# Editing a nanobody against a Shewanella methyltransferase

The starting design is a nanobody (VHH) modelled against a class I SAM-dependent methyltransferase from Shewanella. All structures and binding effects described here are computed, and none is measured.

Target sequence: MSTVFYNDYAEILAAQYLSKTFEEVHSSWLHHLLPLLTKNTLSILDVGAGSGRDVYYLAEKAQGKETQIIAVEPAVVLAKMGQVLTRDLPVRWIEDGLPQLQKVVGLAQQFDLILLSAVWMHLSPSERPLALVTLSRLLNSTGLLVISLRHGPSPDARVMHPVSVDELLTLAADCQLQLLDLSQDETDKLGRSQVHWQTLVFTPKLMPNVNAPESSVIIQERLNAD

Starting design: QVQLQESGGGLVQAGGSLRLSCAASGRTSRIARMGWFRQAPGKEREFVAAIIWSNGITNYADSVKGRFTISRDNAKNTVYLQMNSLKPEDTAVYYCAAAHSTRTDSKYNYWGQGTQVTVSS

Numbering is sequential along each chain rather than by an antibody scheme. The binder's CDR3 lies along the target's L180–L182 strand, pairing backbone to backbone, while CDR1 meets a helical patch at target V165, D166 and L169. The target's C-terminal tail runs across CDR2, CDR3 and the framework, with its E221 held by binder R33, F47, A50, T104 and Y108. Each mutant is compared with the current lead, initially this design.

## N59T+S101A

Binder N59 hydrogen-bonds to the backbone of target I219, and S101 to target D181. The pair of edits is predicted to be very harmful, leaving no reliable pose. Alanine lacks serine's hydroxyl and threonine is shorter than asparagine, so both bonds may suffer.

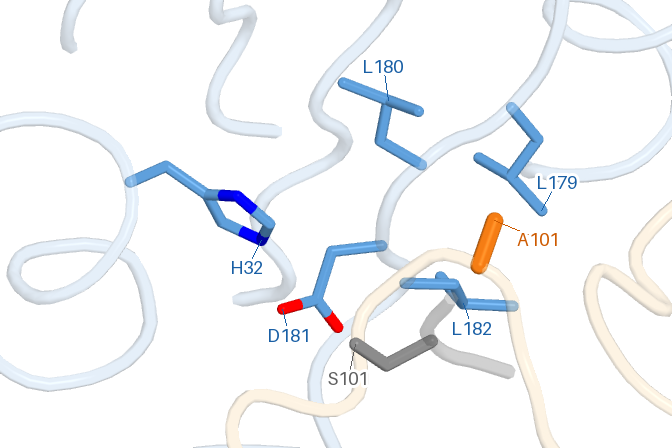
S101A near target D181, overlaid on the earlier pose, with the old side chain gray, the new one orange and target residues blue. Each close-up shows one of several predicted models, with close polar atoms joined by dashes; the text follows the consensus of the predictions, so the two can differ.

## S101D+T104I

Binder S101 bonds to target D181, while T104 rests on target E221 and pairs with the R222 backbone. This mutant is predicted to be strongly harmful. Its placement is uncertain, possibly because the new aspartate repels D181.

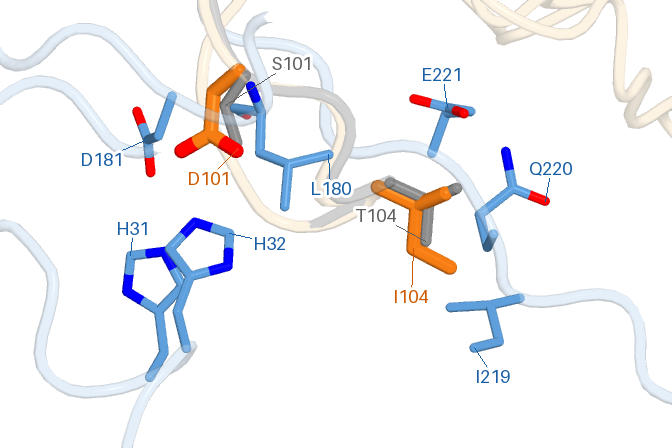
S101D and T104I near target D181 and E221, overlaid on the earlier pose.

## T102S+T104A

Binder T102 and T104 make backbone bonds to target L180 and R222, and lie against L180 and E221. Shortening both is predicted to be harmful. The backbone bonds survive, S102 adds another bond to L180, and binder A32 gains contact with that leucine. A104 touches target I219 instead of E221. Lost side-chain packing may outweigh the gains.

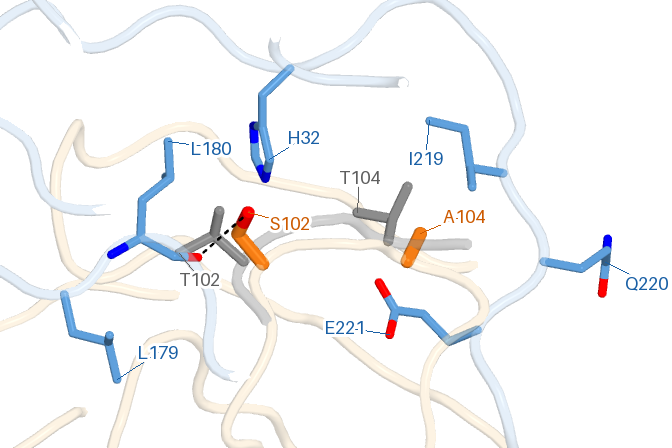
T102S and T104A beside target L180, I219 and E221.

## H100R+T104D

Binder H100 pairs with and lies against target L182, and T104 contacts target E221. The prediction is that these edits are very harmful. No dependable pose emerges; placing an acid beside E221 is one plausible cause.

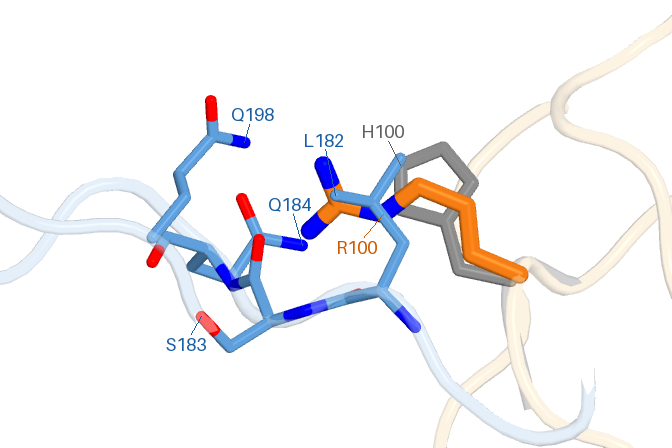
H100R near target L182 and Q184, overlaid on the earlier pose.

## N59Y+T102Y

Binder N59 bonds to the target I219 backbone, and T102 sits against target L180. Two tyrosines here are predicted to be severely harmful. The binder has no clear placement, perhaps because a large ring crowds one or both backbone contacts.

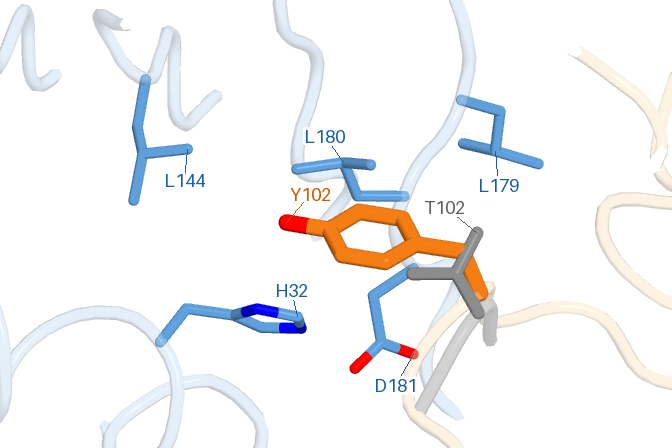
T102Y near target H32 and L180, overlaid on the earlier pose.

## S101K+R103F

Binder S101 bonds to target D181, while R103 bonds to target H31 and touches target H32. The combination is predicted to be very harmful, with no trustworthy pose. Lysine complements D181 in charge but may be too long, and phenylalanine cannot reproduce arginine's hydrogen bond.

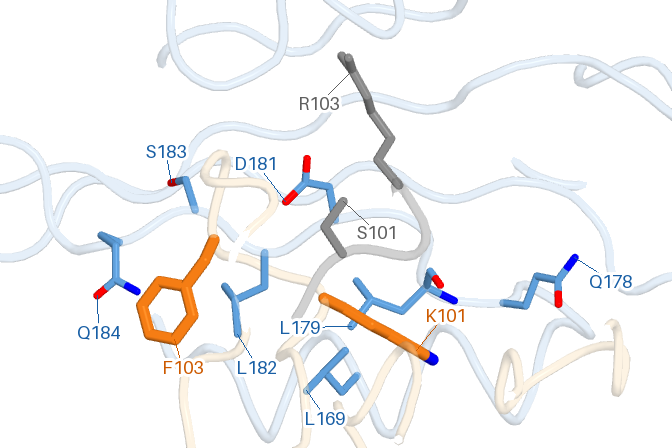
S101K and R103F with target D181 and L182, overlaid on the earlier pose.

## R30G+I57S

Binder R30 covers target V165, L169 and L182 and forms a salt bridge with D166. Binder I57 only grazes target A212. The mutant is predicted to be helpful and becomes the current lead.

G30 merely brushes target L169 and L179, S57 has no consistent partner, and binder S29 loses contact with L169. However, binder I31 gains a backbone bond to target Q178, and binder A32 settles against target L180. Glycine may let CDR1 approach the strand, although the two edits cannot be separated.

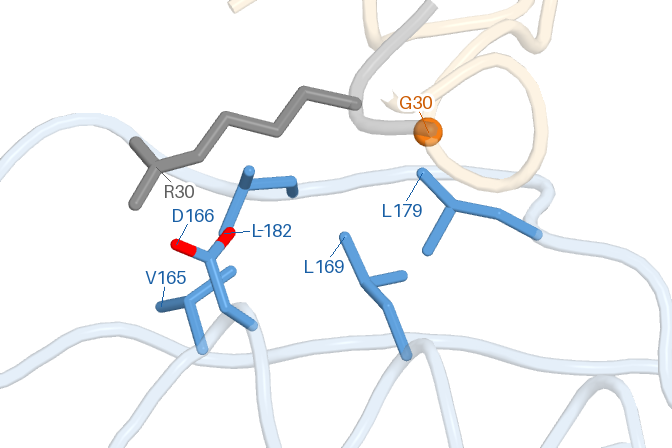
R30G beside target V165, D166 and L169.

## N55D+T102V

Binder N55 lightly touches target V210 and A212, and T102 bonds to target L180 through both backbone and side chain. Together the edits are predicted to be very harmful. The pose is unresolved, and the contacts do not show whether the added charge or the lost hydroxyl matters.

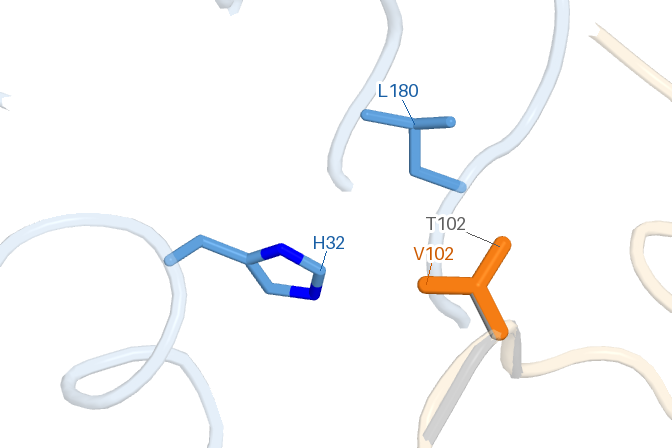
T102V near target H32 and L180, overlaid on the earlier pose.

## R27P+A32R

Binder R27 forms a salt bridge with target D166, and A32 lies against target L180. Replacing them is predicted to be strongly harmful. No convincing pose remains: proline cannot make the salt bridge, and arginine may not fit where alanine does.

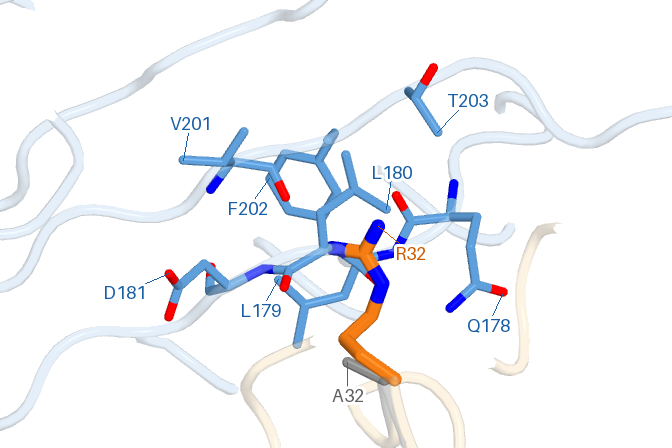
A32R near the target's Q178–D181 stretch, overlaid on the earlier pose.

## T104A+Y108L

Binder T104 touches target I219 and E221, and Y108 hydrogen-bonds to E221. This pair is predicted to be very harmful, giving no reliable placement. T104A keeps a pose in an earlier mutant, so suspicion falls on losing the tyrosine, though the backgrounds differ.

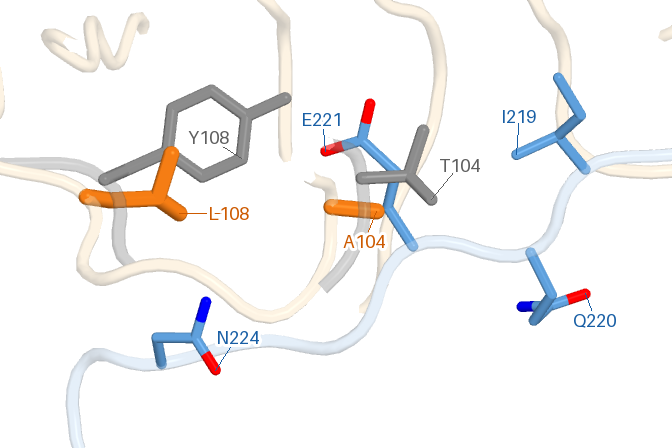
T104A and Y108L around target E221, overlaid on the earlier pose.

## T104D+S106G

Binder T104 rests on target I219 and E221, whereas S106 has no regular partner. The edits are predicted to be severely harmful. The binder shifts, and neither new residue holds the target. Binder R33 loses its salt bridge to E221, and F37 and R45 lose target L223. Repulsion between D104 and E221 may dislodge the tail, with glycine possibly loosening CDR3.

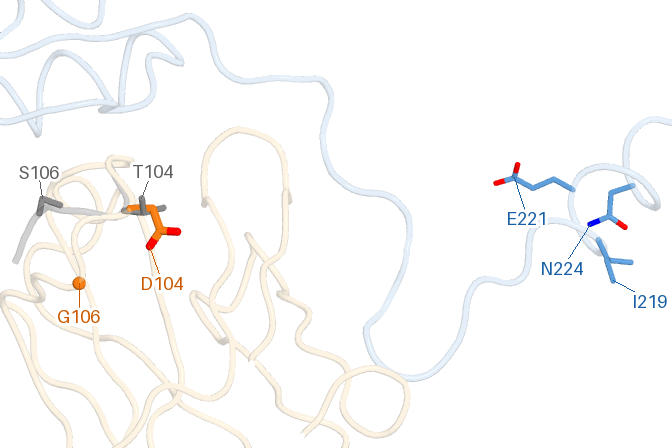
T104D and S106G with target I219, E221 and N224.

## R27H+Y108N

Binder R27 pairs with target D166, and Y108 with target E221. The mutant is predicted to be very harmful and has no credible pose. Both replacements are shorter and histidine is mostly uncharged, so contacts to both acids may weaken.

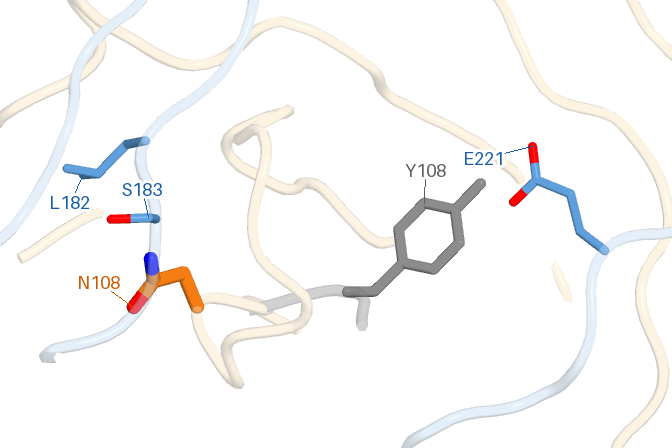
Y108N with target L182 and E221, overlaid on the earlier pose.

## R33S+I51F

Binder R33 supplies the salt bridge to target E221, while I51 makes no lasting target contact. These edits are predicted to be strongly harmful. The placement becomes uncertain, plausibly because E221 loses its charge partner, though phenylalanine could also disturb the binder's own packing.

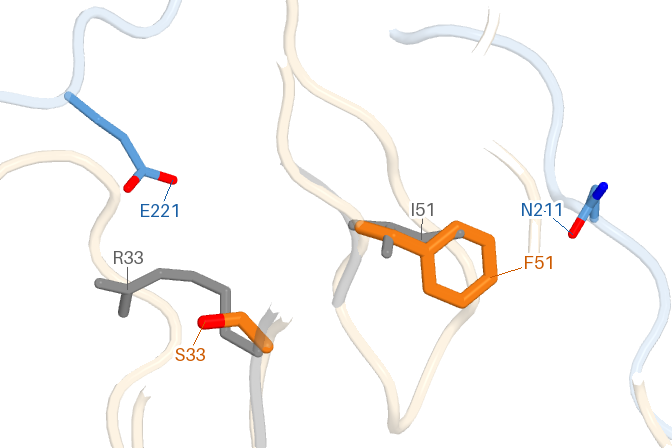
R33S and I51F with target N211 and E221, overlaid on the earlier pose.

## G30M+K107Q

Binder G30 skims target L169 and L179, and K107 lies against target N224. The combination is predicted to be very harmful, with no dependable pose. The contacts offer no clear explanation.

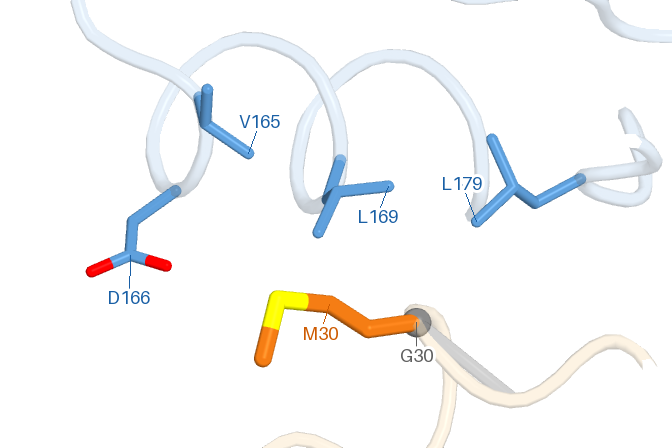
G30M near target V165, D166 and L169, overlaid on the earlier pose.

## G30Y+T102V

Binder G30 has only faint contact with target L169 and L179, and T102 bonds to and rests on target L180. This mutant is predicted to be helpful and takes over as the current lead.

Y30 covers target V165, D166, L169 and L182 and hydrogen-bonds to D166. Its ring and hydroxyl appear to suit a nonpolar patch with an acidic edge. V102 gives up the side-chain bond but keeps the backbone pairing and packing with L180. Valine is therefore compatible with this pose, which points toward N55D in the earlier pairing without settling the matter.

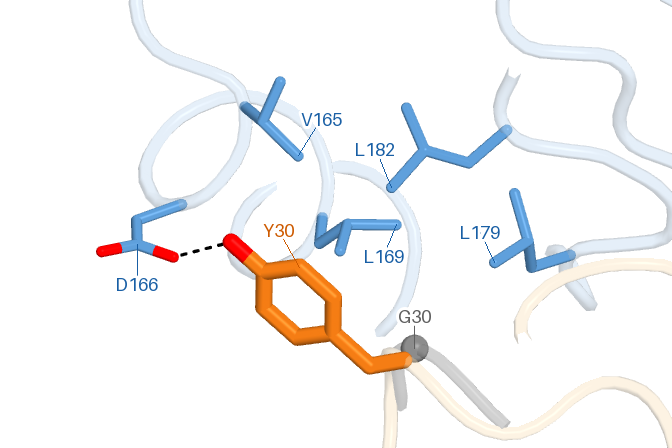
G30Y against target V165, D166, L169 and L182.

## Y30R+D105T

Binder Y30 spans the patch around target D166, and D105 makes a backbone bond to target R222. Changing both is predicted to be very harmful. R30 forms a salt bridge with D166 and touches V165 and L182, but not L169, while T105 has no stable contact. Binder I31, A32 and F37 lose target Q178, L180 and L223, respectively. Arginine may hold CDR1 off the strand, as the starting design also suggests, and D105T may loosen the tail.

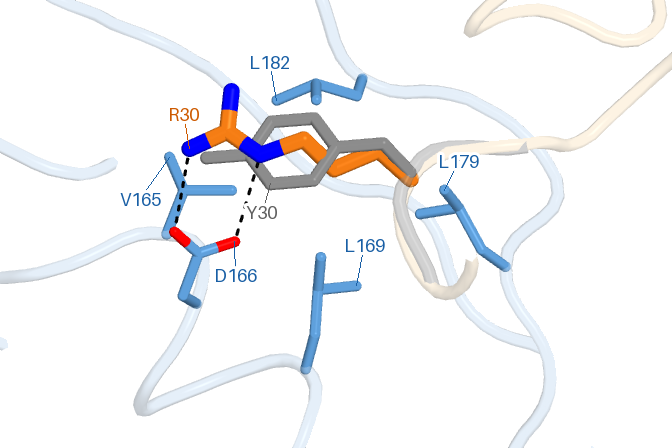
Y30R near target D166 and L169, with the old binder overlaid on the new pose.

## T58L+R103Y

Binder T58 grazes target A212, E214, S215 and I218, and R103 lies against target H31. The pair is predicted to be strongly harmful, leaving the pose unresolved. Both mutants with an aromatic residue at 103 fare poorly, but each carries a second edit.

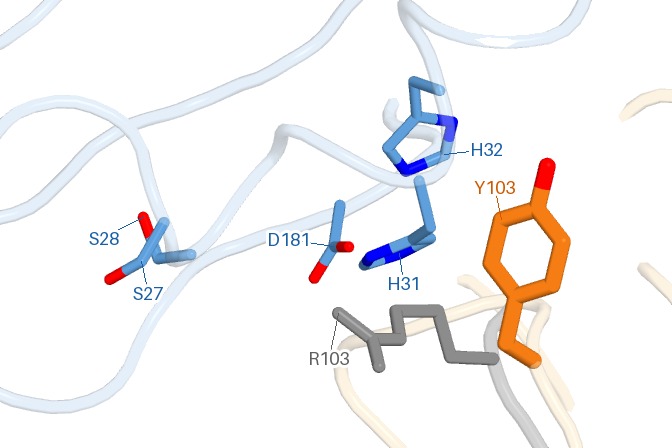
R103Y near target S28, H31 and H32.

## What the target wants from a binder

The best design is the G30Y+T102V mutant, which differs from the start by R30Y+I57S+T102V. It has a confidently modelled interface and is predicted to be a large improvement.

Final design: QVQLQESGGGLVQAGGSLRLSCAASGRTSYIARMGWFRQAPGKEREFVAAIIWSNGSTNYADSVKGRFTISRDNAKNTVYLQMNSLKPEDTAVYYCAAAHSVRTDSKYNYWGQGTQVTVSS

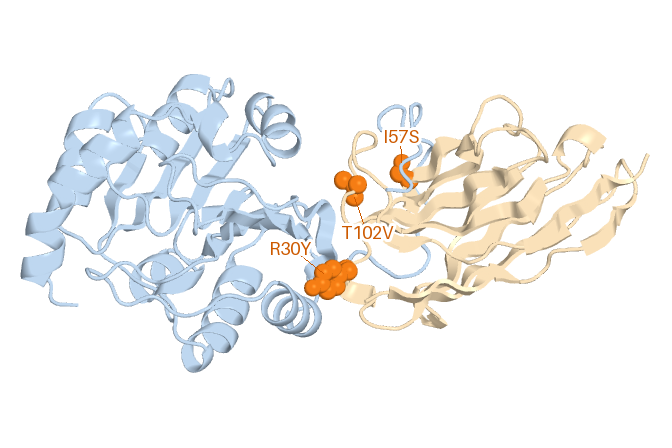
The final complex, with the target pale blue, the binder pale orange and side chains that differ from the start as orange spheres.

Because every mutant carries two edits, preferences at single positions are inferences. Along the target's L180–L182 strand, the predictions favor backbone pairing through binder H100 and position 102, a small hydrogen-bonding serine at 101, and compact, branched valine or threonine at 102. At the helical patch, they favor R27 opposite target D166 and tyrosine at 30, with small A32 close to target L180.

For the target's tail, the predictions favor keeping binder R33, T104 and Y108 around E221, N59 at I219, D105 at R222, and framework F37, R45 and W111 against L223. Binder R103 is best retained beside target H31. The predictions disfavor acids at binder 101 or 104, which face target acids, bulky residues at 32, 101 or 102, and removal of the side chains that bond to target D166 and E221.